# A Greasy Patch with Charged Edges: Binding a Replication Initiator Domain

The target is a replication initiator A N-terminal domain-containing protein from Eubacteriales. Its binding site poses a mixed chemical problem. Helices present greasy side chains, among them Val27, Phe28, Phe32, Ile41, Phe44 and Leu77, and these call for greasy partners. Charged and polar residues sit among them: Lys24 is positive, while Asp38, Glu48 and Asp52 are negative. Beside the helices runs a loop, Asn18 to Ile22, whose backbone can form hydrogen bonds with a binder strand.

Target sequence: MRDPLYFYEDESYEADENAILIPKELVFTEAFAKLPGDAQILYFVMLEYLNDAEEKGWIDEEGKLYIEFPIQEIMNLLHCSERKAIRLLEELDEQKGLGLIKKKTQGGKKPNRLYLKPLAKVLKELKEK

The binder is a small protein of 63 residues. Helix 1 and a three-stranded sheet supply its contacts.

Starting binder sequence: MKYELEAIESFLKKLAEVPPDAYLFEYVKKTDGEVYVFFSVIFLLGGKWYRFQIQGTYKEPEE

In silico complex, binder last:
């Protein structure tokens, strides 16, 4: 594993093969900027999960990509309580929060599917009412 | 103008306050009279390093 405190000869100014690119327009969106930092980081990690979704077979019946991110995994990632992890998901959720993600419950004991919406699409939906 | 770069820096500083270890750095490259500014934040989360980079370009004002 490479030490992130150093630049290596094969690293490029244009792109980091291991970096998740964040559109700067997201930074300038007031609604996103008002989210707690923990919620913002969770969303960014979800974007990384989405990059691997196709490889992991996280493709629904309509060809849409989703991710699986169980509450316990969020708790371990952020060193937070279950209550905090649920609250962070609610901040991102379509029904209770900004609508950056949409949770789809699968019947039985199957894991929930989390669908990510680009912020630009969310902003468009908010303007359309 | 200068407010765009300040806003990006402020946003990244907010993220860097989220534990655990986080590092913020800036990389600048000049090509054909244009300046490309990249901001990166690196987090150690759950034993894994995450690197997020703000995407964009910026033309340097003449001085």
């Amino acid at each position: 594993m490479r030490d992130p405190l150093y630049f290596y000869e094969d690293e490029s100014y244009e792109a980091d093969e291991n970096a998740i690119l964040i559109p700067k327009e997201l930074v300038f969106t007031e609604a996103f900027a008002k989210l707690p930092g923990d919620a913002q980081i969770l969303y960014f990690v979800m974007l990384e999960y989405l990059n691997d979704a196709e490889e992991k077979g996280w493709i629904d019946e309509e060809g849409k990509l989703y991710i699986e991110f169980p509450i316990q995994e969020i708790m371990n990632l952020l060193h937070c309580s279950e209550r905090k992890a649920i609250r962070l998901l609610e901040e991102l959720d379509e029904q209770k929060g900004l609508g950056l993600i949409k949770k789809k419950t699968q019947g039985g004991k199957k894991p929930n599917r989390l669908y990510l919406k680009p912020l630009a699409k969310v902003l468009k939906e908010l303007k359309e009412k | 103008m200068k407010y765009e770069l300040e806003a990006i820096e402020s946003f990244l500083k907010k993220l860097a306050e989220v534990p655990p270890d986080a590092y913020l750095f800036e990389y600048v490259k000049k090509t054909d009279g244009e300046v490309y500014v990249f901001f990166s934040v690196i987090f150690l989360l759950g034993g894994k390093w995450y690197r997020f980079q703000i995407q964009g370009t910026y033309k340097e004002p003449e001085e």

Structures and effects alike are computed, not measured: each effect described here rests on how a structure prediction model scores the interface. Each variant is compared with the reference, the best design at that point, which is at first the starting binder. An edit carries forward only when its variant becomes the new reference.

## 1. Positions 8, 43 and 52

I would be grateful to learn whether the variant with isoleucine 8 to tyrosine, phenylalanine 43 to leucine and phenylalanine 52 to threonine is expected to keep, gain or lose binding to the target.

Likely to lose binding, by a wide margin. In the reference, Ile8 on helix 1 sits against target Phe28, Phe43 on strand 2 against target Ile41, and Phe52 on strand 3 against target Ile20, Ile22 and Phe44. The model cannot place the variant reliably, so its new contacts stay unknown. Threonine is smaller and more polar than phenylalanine, which may hurt among greasy neighbors, but the three edits cannot be separated. The starting binder remains the reference.

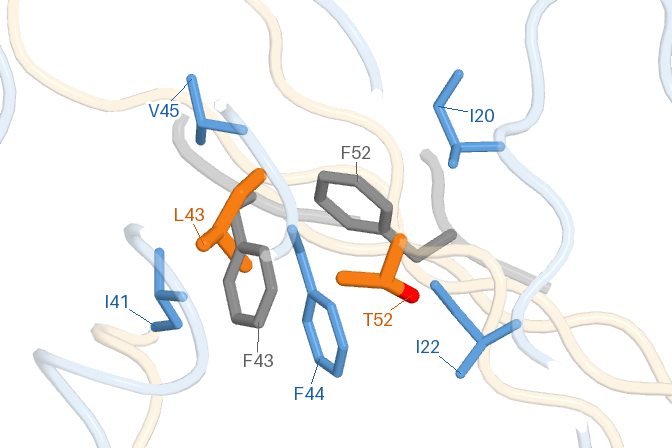
Phenylalanine 52 to threonine and phenylalanine 43 to leucine, with the old side chains gray, the new ones orange and target Ile20, Ile22, Ile41, Phe44 and Val45 blue; the variant is laid onto the earlier design's pose. Dashes in these pictures mark polar contacts in a single prediction; some don't hold up in repeat predictions, and the text doesn't count them.

## 2. Positions 7 and 20

Up, down, or flat: predicted binding after alanine 7 to glutamine and proline 20 to aspartate?

Up, by a wide margin. Ala7 on helix 1 rests on target Phe28, and Gln7 still does. Pro20, at the start of strand 1, has no steady partner on the target, whereas Asp20 forms a hydrogen bond with target His79. An acidic side chain is a natural partner for histidine, so this new bond may help, though the two edits are not tested apart. Two contacts disappear elsewhere: Lys29 with target Tyr13, and Arg51 with target Asp16. Both edits carry forward in the new reference.

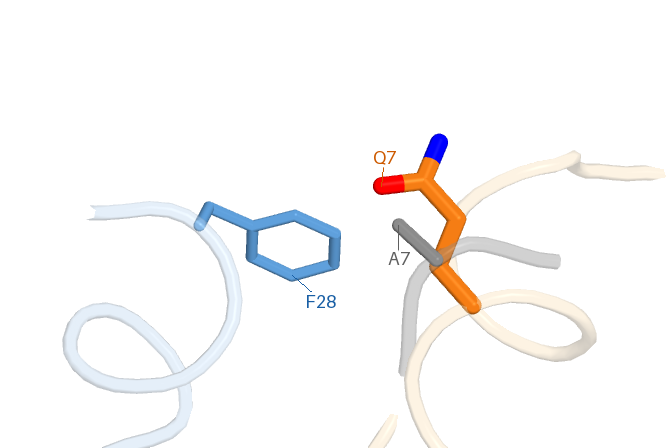
Alanine 7 to glutamine, shown with target Phe28.

## 3. Positions 11 and 50

Does the binder bind the target better with phenylalanine 11 to lysine and tyrosine 50 to phenylalanine?

No, it is predicted to bind much worse. Phe11 on helix 1 lies against target Val27, Phe32, Gln40 and Phe44. Tyr50 on strand 3 touches target Val45, Glu48 and Leu77. With both edits the model finds no dependable placement. Lysine brings a positive charge into largely greasy surroundings, a likely source of trouble, while the tyrosine edit removes only a hydroxyl group. Still, the pair is tested together. The reference stands.

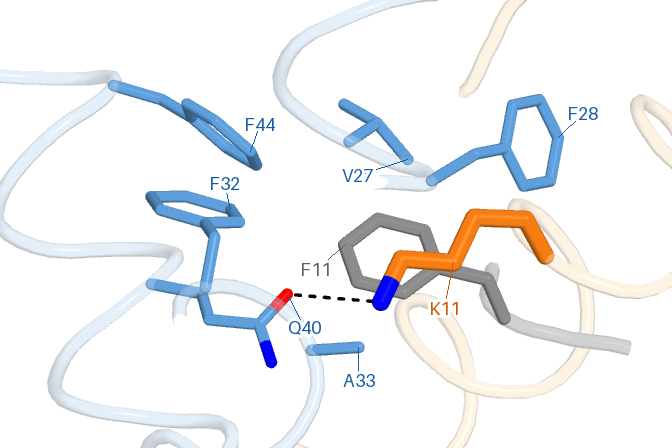
Phenylalanine 11 to lysine, shown with target Val27, Phe28, Phe32, Ala33, Gln40 and Phe44.

## 4. Positions 29 and 30

I hope you don't mind my asking, but do lysine 29 to tryptophan and lysine 30 to phenylalanine reduce how well the binder is predicted to hold onto the target?

Yes, the hold is plainly reduced. Both positions lie on strand 1, and in the reference neither lysine has a steady contact with the target. Neither Trp29 nor Phe30 finds one either. The contacts therefore do not explain the loss. The reference keeps both lysines.

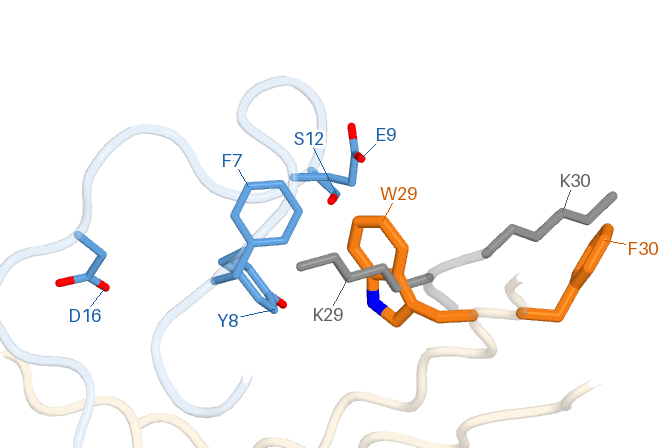
Lysine 29 to tryptophan and lysine 30 to phenylalanine, shown with target Phe7, Tyr8, Glu9, Ser12 and Asp16.

## 5. Positions 46 and 53

Identify the impact of glycine 46 to tyrosine and glutamine 53 to isoleucine on the predicted binding strength of this binder.

Binding strength decreases, by a wide margin. Gly46, in the loop between strands 2 and 3, only grazes target Asn76 and Leu77; Tyr46 presses firmly on both. On strand 3, Ile53 keeps what Gln53 had: contact with target Ala19 and Leu21, and backbone hydrogen bonds with target Ile20 and Ile22. The Lys14 side chain even gains hydrogen bonds to the backbone of target Ala33 and Leu35, and Leu15 gains target Gln40. Against this, Glu4 no longer packs against target Lys24, Leu45 leaves target Ile41, and Asp20 loses its hydrogen bond to target His79. Losing that polar partner may contribute. The reference is unchanged.

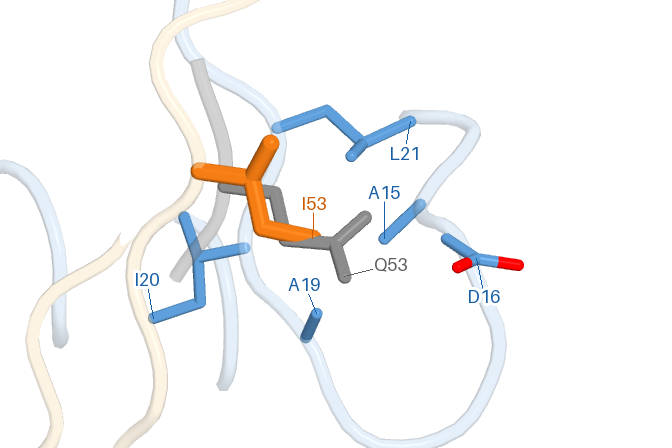
Glutamine 53 to isoleucine, shown with target Ala15, Asp16, Ala19, Ile20 and Leu21.

## 6. Positions 11, 51 and 52

Do phenylalanine 11 to tryptophan, arginine 51 to histidine and phenylalanine 52 to leucine make this a weaker binder of the target?

No, predicted binding is about the same. Trp11 keeps contact with target Val27 and Phe44 and gains a hydrogen bond to target Gln40, but gives up target Phe32. On strand 3, His51 keeps target Ala19 and the backbone hydrogen bond with target Ile20, losing only Arg51's contact with target Asn18. Leu52 retains target Ile20 and Phe44 but not Ile22 or Val45. Nearby, Gln55 gains target Leu21 and Ile22, while Leu15, Leu45 and Tyr50 each lose a contact. Positions 11 and 52 stay greasy, which may be why little changes. None of these edits carries forward.

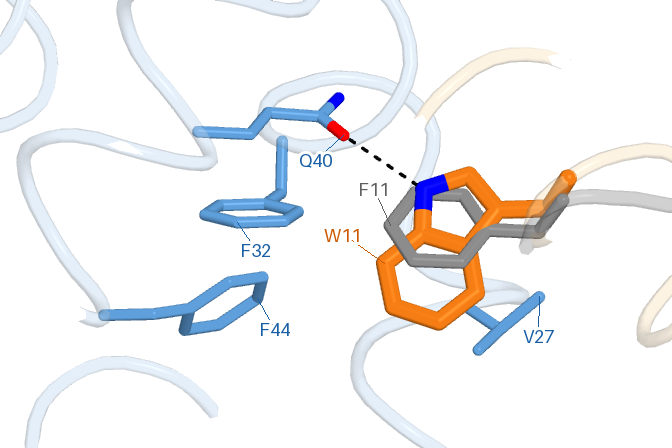
Phenylalanine 11 to tryptophan, shown with target Val27, Phe32, Gln40 and Phe44.

## 7. Positions 4 and 48

I would be grateful to learn whether the variant with glutamate 4 to arginine and lysine 48 to arginine is expected to keep, gain or lose binding to the target.

Likely to lose binding, plainly. Glu4, near the start of helix 1, packs against target Lys24 and Phe28 and forms a salt bridge with Lys24. Arg4 merely brushes Phe28. On strand 3, the binder's Lys48 lightly touches target Glu48, and Arg48 has no steady contact. The whole binder also shifts on the target. Arginine and target Lys24 are both positive, so repulsion at position 4 is a plausible cause, though the edits are not separated. The reference stands.

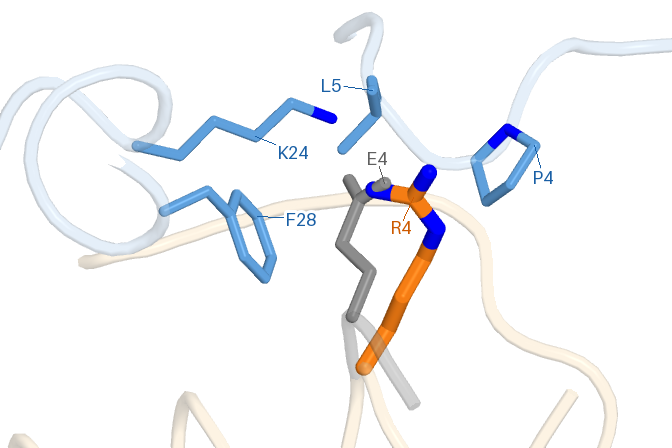
Glutamate 4 to arginine, shown with target Pro4, Leu5, Lys24 and Phe28.

## 8. Positions 19, 25 and 29

Up, down, or flat: predicted binding after proline 19 to alanine, phenylalanine 25 to tryptophan and lysine 29 to glutamate?

Down, by a wide margin. Pro19, in the loop after helix 1, rests on target Ile41. Phe25 and Lys29, on strand 1, have no steady contact with the target. The model gives the variant no trustworthy placement, and the reference contacts do not show why the fall is so large. No edit carries forward.

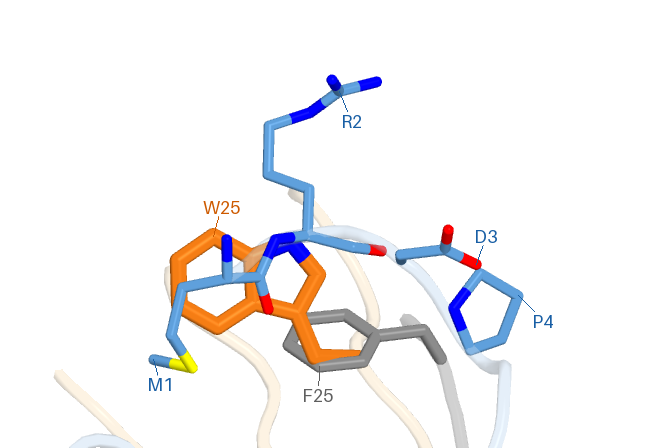
Phenylalanine 25 to tryptophan, shown with target Met1, Arg2, Asp3 and Pro4; the variant is laid onto the earlier design's pose.

## 9. Positions 19 and 30

Does the binder bind the target better with proline 19 to alanine and lysine 30 to arginine?

No, much worse, according to the prediction. Pro19 again starts out against target Ile41, while Lys30 on strand 1 touches nothing steadily. Once more the model cannot settle the variant on the site. Arginine keeps lysine's positive charge, and one loop contact seems too little to account for such a drop, so the result remains unexplained. The reference stays as it is.

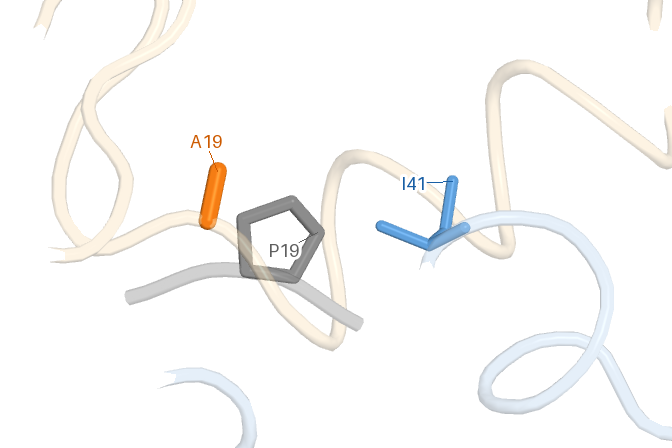
Proline 19 to alanine, shown with target Ile41.

## 10. Positions 8 and 18

I hope you don't mind my asking, but do isoleucine 8 to leucine and valine 18 to alanine reduce how well the binder is predicted to hold onto the target?

Yes, the hold is greatly reduced. Both residues are on helix 1: Ile8 meets target Phe28, and Val18, near the helix end, meets target Gly37, Asp38 and Ile41. No reliable arrangement of the variant emerges. Alanine offers less greasy surface than valine, which may weaken the fit near Ile41. Leucine is about as large and greasy as isoleucine, yet its share of the loss cannot be ruled out. The reference keeps Ile8 and Val18.

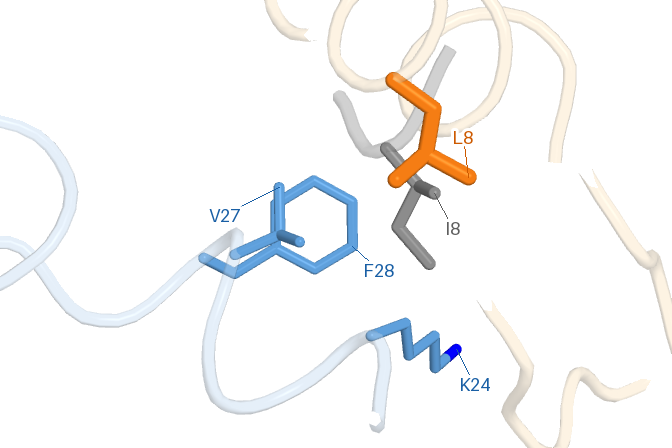
Isoleucine 8 to leucine, shown with target Lys24, Val27 and Phe28.

## 11. Positions 48 and 51

Identify the impact of lysine 48 to serine and arginine 51 to tyrosine on the predicted binding strength of this binder.

Binding strength decreases, by a wide margin. Both positions are on strand 3. Lys48 lightly touches target Glu48; Arg51 packs against target Asn18 and Ala19 and shares a backbone hydrogen bond with target Ile20. The variant's placement is too uncertain to read new contacts. Serine gives up the positive charge near acidic Glu48, a possible contributor, but the effect of Tyr51 cannot be set aside. Neither edit is kept.

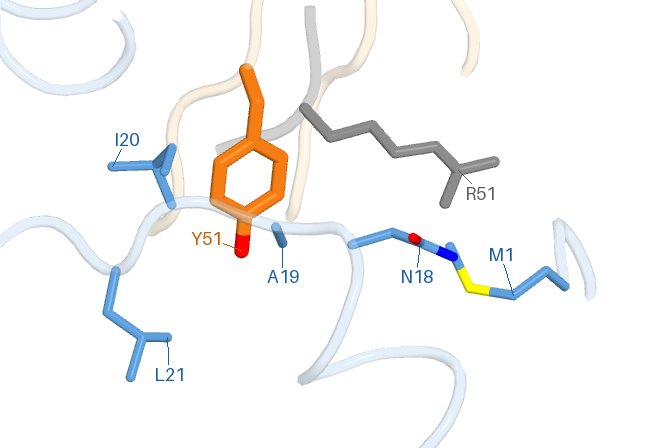
Arginine 51 to tyrosine, shown with target Met1, Asn18, Ala19, Ile20 and Leu21; the variant is laid onto the earlier design's pose.

## 12. Positions 20, 48 and 53

Do aspartate 20 to asparagine, lysine 48 to histidine and glutamine 53 to tryptophan make this a weaker binder of the target?

Yes, much weaker, by prediction. Asn20 loses the hydrogen bond that Asp20 makes to target His79, and His48 loses the light touch on target Glu48. Trp53 keeps target Leu21 and the backbone hydrogen bonds with target Ile20 and Ile22, but loses Ala19. The binder shifts: Glu4 no longer packs against target Lys24, and Phe52 leaves target Val45, while Leu15 gains target Gln40 and Gln55 gains backbone hydrogen bonds with target Ile22 and Lys24. Asparagine lacks aspartate's negative charge, which may matter beside histidine. The reference stands.

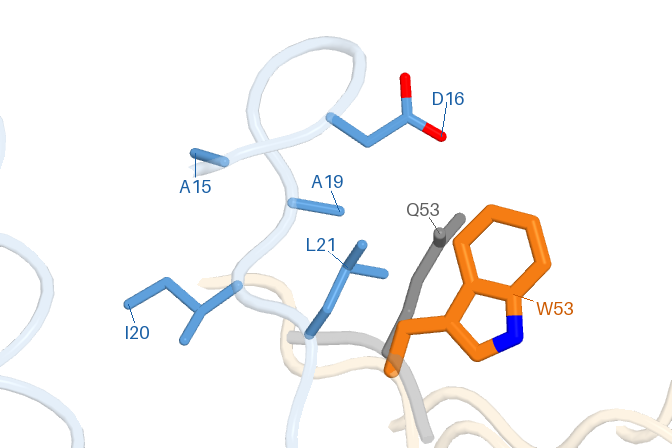
Glutamine 53 to tryptophan, shown with target Ala15, Asp16, Ala19, Ile20 and Leu21.

## 13. Positions 8, 18 and 48

I would be grateful to learn whether the variant with isoleucine 8 to tryptophan, valine 18 to tryptophan and lysine 48 to asparagine is expected to keep, gain or lose binding to the target.

Likely to lose binding, by a wide margin. Ile8 sits on target Phe28, Val18 on target Gly37, Asp38 and Ile41, and Lys48 beside target Glu48. The model has no firm placement for the variant. Tryptophan is far bulkier than isoleucine or valine, so crowding along helix 1 is a reasonable suspicion, though the edits are combined. The reference is unchanged.

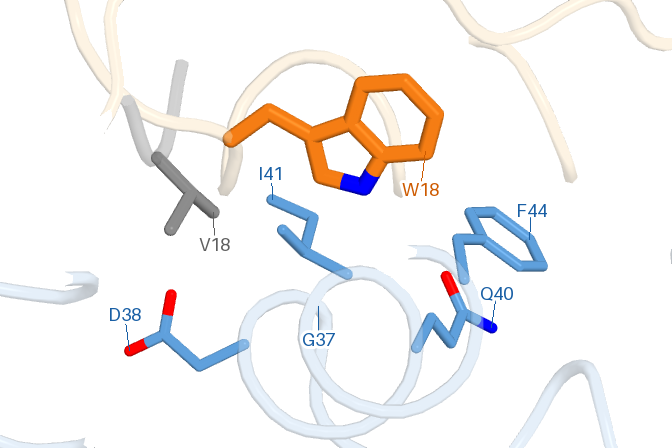
Valine 18 to tryptophan, shown with target Gly37, Asp38, Gln40, Ile41 and Phe44.

## 14. Positions 27, 48 and 57

Up, down, or flat: predicted binding after tyrosine 27 to leucine, lysine 48 to tyrosine and threonine 57 to aspartate?

Down, plainly. On strand 1, Tyr27 has no steady contact, while Leu27 gains target Phe7. On strand 3, Tyr48 loses the touch on target Glu48, and Asp57 loses Thr57's slight contact with target Lys24. Lys14's side chain gains hydrogen bonds to the backbone of target Ala33 and Leu35, and Leu15 gains target Gln40. However, Glu4 loses both its packing and its salt bridge with target Lys24, and Tyr50 leaves target Val45. Uncharged Tyr48 cannot offer Glu48 a positive partner, which may be part of the cost. No edit carries forward.

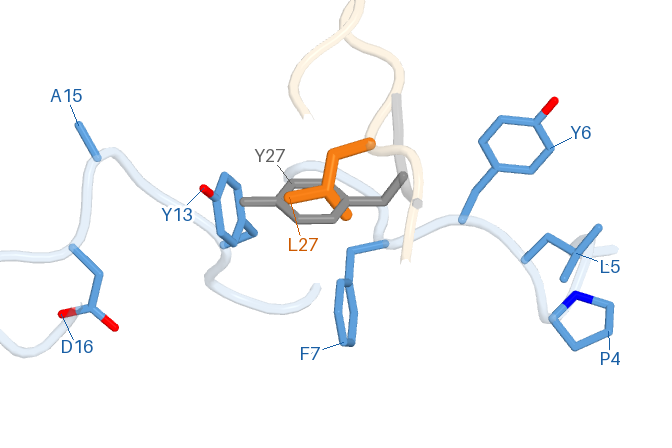
Tyrosine 27 to leucine, shown with target Pro4, Leu5, Tyr6, Phe7, Tyr13, Ala15 and Asp16.

## 15. Positions 51, 52 and 56

Does the binder bind the target better with arginine 51 to histidine, phenylalanine 52 to leucine and glycine 56 to tyrosine?

Yes, plainly better, by prediction. All three positions are on strand 3. His51 keeps target Ala19 and the backbone hydrogen bond with target Ile20; Leu52 keeps target Ile20 and Phe44. Gly56 touches nothing steadily, but Tyr56 packs against target Lys24. Elsewhere, Lys48 now forms a salt bridge with target Glu48, Leu45 gains target Leu78, and Leu15 exchanges target Gly37 for Gln40. Glu4 loses its packing and salt bridge with Lys24. Tyrosine supplies a side chain surface that glycine lacks, a likely help, though no variant isolates it. All three edits carry forward in the new reference.

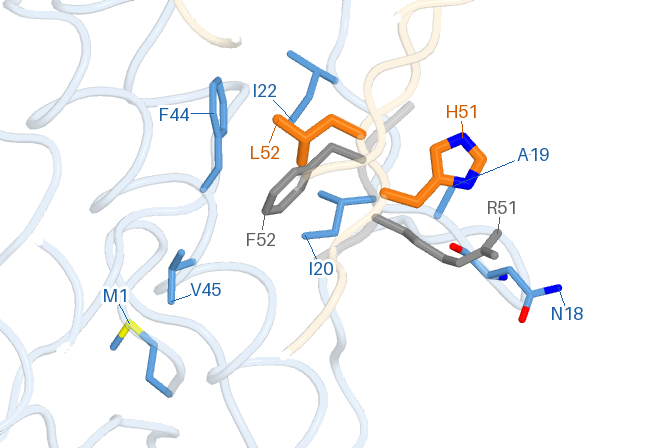
Arginine 51 to histidine and phenylalanine 52 to leucine, shown with target Met1, Asn18, Ala19, Ile20, Ile22, Phe44 and Val45.

## 16. Positions 19, 40 and 48

I hope you don't mind my asking, but do proline 19 to alanine, serine 40 to asparagine and lysine 48 to arginine reduce how well the binder is predicted to hold onto the target?

No, the hold becomes plainly firmer. Ala19 only skims target Ile41, where Pro19 packed. Position 40, on strand 2, has no steady contact before or after. Arg48 packs against target Glu48 and forms salt bridges with both Glu48 and Asp52, where Lys48 paired with Glu48 alone. On helix 1, Ile8 gains target Val27, and Lys14 gains target Pro36 and Gly37. A positive side chain near two acids is a sensible match, but the edits arrive together. All three join the new reference.

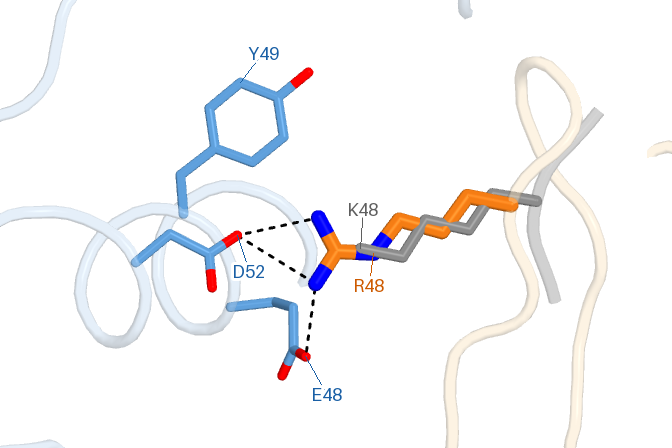
Lysine 48 to arginine, shown with target Glu48, Tyr49 and Asp52.

## 17. Positions 15, 52 and 54

Identify the impact of leucine 15 to histidine, leucine 52 to alanine and isoleucine 54 to valine on the predicted binding strength of this binder.

Binding strength decreases, by a wide margin. His15 on helix 1 keeps Leu15's contacts with target Gln40, Ile41 and Phe44 and adds a hydrogen bond to Gln40. Val54 on strand 3 keeps target Ile22 and Lys24. Ala52, by contrast, only grazes target Ile20 and Ile22, and Leu52's contact with target Phe44 is gone. Phe11 gains target Gln40, but Ile8 loses target Val27, Lys14 loses target Pro36, and Arg48 loses its salt bridge with target Asp52. Alanine is probably too small to replace leucine at position 52. The reference stands.

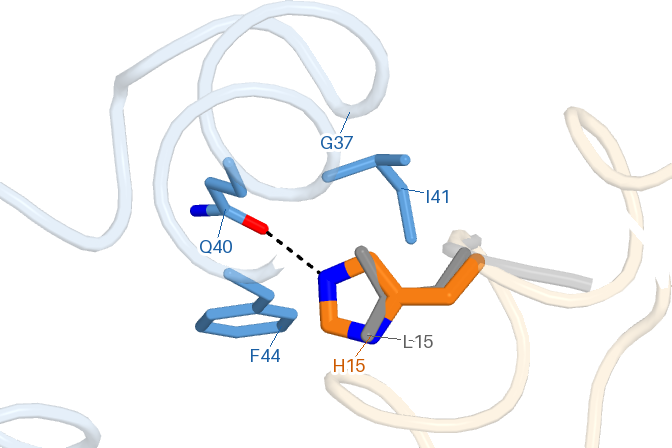
Leucine 15 to histidine, shown with target Gly37, Gln40, Ile41 and Phe44.

## 18. Positions 31 and 57

Do threonine 31 to isoleucine and threonine 57 to valine make this a weaker binder of the target?

No, predicted binding is about the same. Position 31, on strand 1, lacks a steady contact before and after. Position 57, on strand 3, brushes target Lys24 with either side chain. With the contacts at both positions unchanged, a flat result is unsurprising. The reference keeps both threonines.

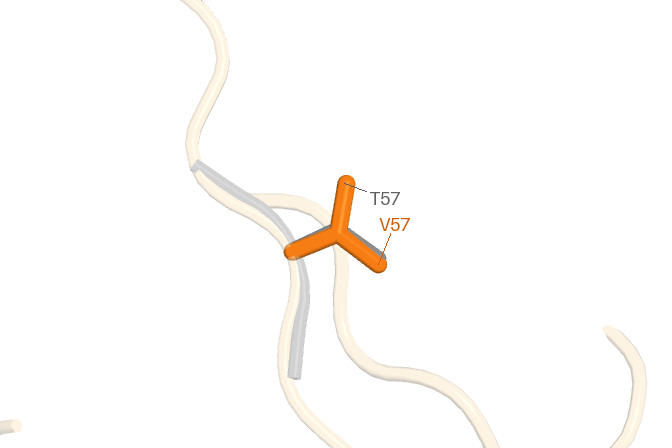
Threonine 57 to valine, with no target residue close enough to be drawn.

## 19. Positions 11 and 54

I would be grateful to learn whether the variant with phenylalanine 11 to leucine and isoleucine 54 to proline is expected to keep, gain or lose binding to the target.

Likely to lose binding, by a wide margin. Phe11 on helix 1 packs against target Val27, Phe32 and Phe44; Ile54 on strand 3 packs against target Ile22 and Lys24. The model cannot position the variant with any assurance. Proline often disrupts strands, so it may disturb strand 3, but leucine's loss of the aromatic ring could also matter. The reference is not replaced.

## The design that stands at the end

The overall best is the reference set by the variant with Ala19, Asn40 and Arg48. It also carries Gln7, Asp20, His51, Leu52 and Tyr56, and is predicted to bind far better than the starting binder. Its modelled interface is confident, but whether it binds in reality is unknown.

Final binder sequence: MKYELEQIESFLKKLAEVADDAYLFEYVKKTDGEVYVFFNVIFLLGGRWYHLQIQYTYKEPEE

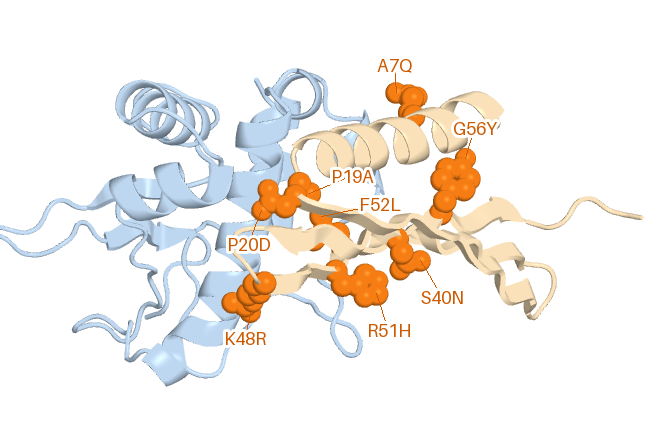
The whole final complex, with the target pale blue, the binder pale orange and the side chains that differ from the start shown as orange spheres.

## What this target wants from a binder

The predictions favor a greasy face on helix 1. Ile8 meets target Val27 and Phe28, Phe11 meets Val27, Phe32 and Phe44, and Leu15 and Val18 cover the area around Ile41. At position 11, tryptophan appears in a variant that holds level, while lysine and leucine appear only in losing ones, so a large aromatic side chain looks safest. At positions 8 and 18, every replacement tried belongs to a losing combination; keeping isoleucine and valine is the cautious choice.

Strand 3 needs to lie along the target loop, sharing backbone hydrogen bonds with Ile20 and Ile22. Those bonds are not enough alone: variants with isoleucine or tryptophan at position 53 keep them and still fall. At position 52, leucine is compatible with improvement, while threonine and alanine occur only in losing variants, which favors a sizeable greasy side chain. Histidine is acceptable at position 51, and tyrosine at 56 is a promising partner for target Lys24.

Charge matters at the edges. A positive side chain at position 48 suits target Glu48 and Asp52, with arginine in the best design; its earlier failure came alongside arginine at position 4, facing target Lys24. The uncharged or weakly basic replacements tried at 48 all sit in losing variants. Aspartate at position 20 is favored for its hydrogen bond with target His79.

What to avoid, as far as these combined edits can show, is charge in the greasy center, a positive side chain at position 4, and proline within strand 3. Caution also applies away from the contacts: changes at positions 29 and 30 accompany losses that the interface does not explain, and alanine at position 19 appears in both falling and rising variants. An edit's neighbors may matter as much as the edit itself.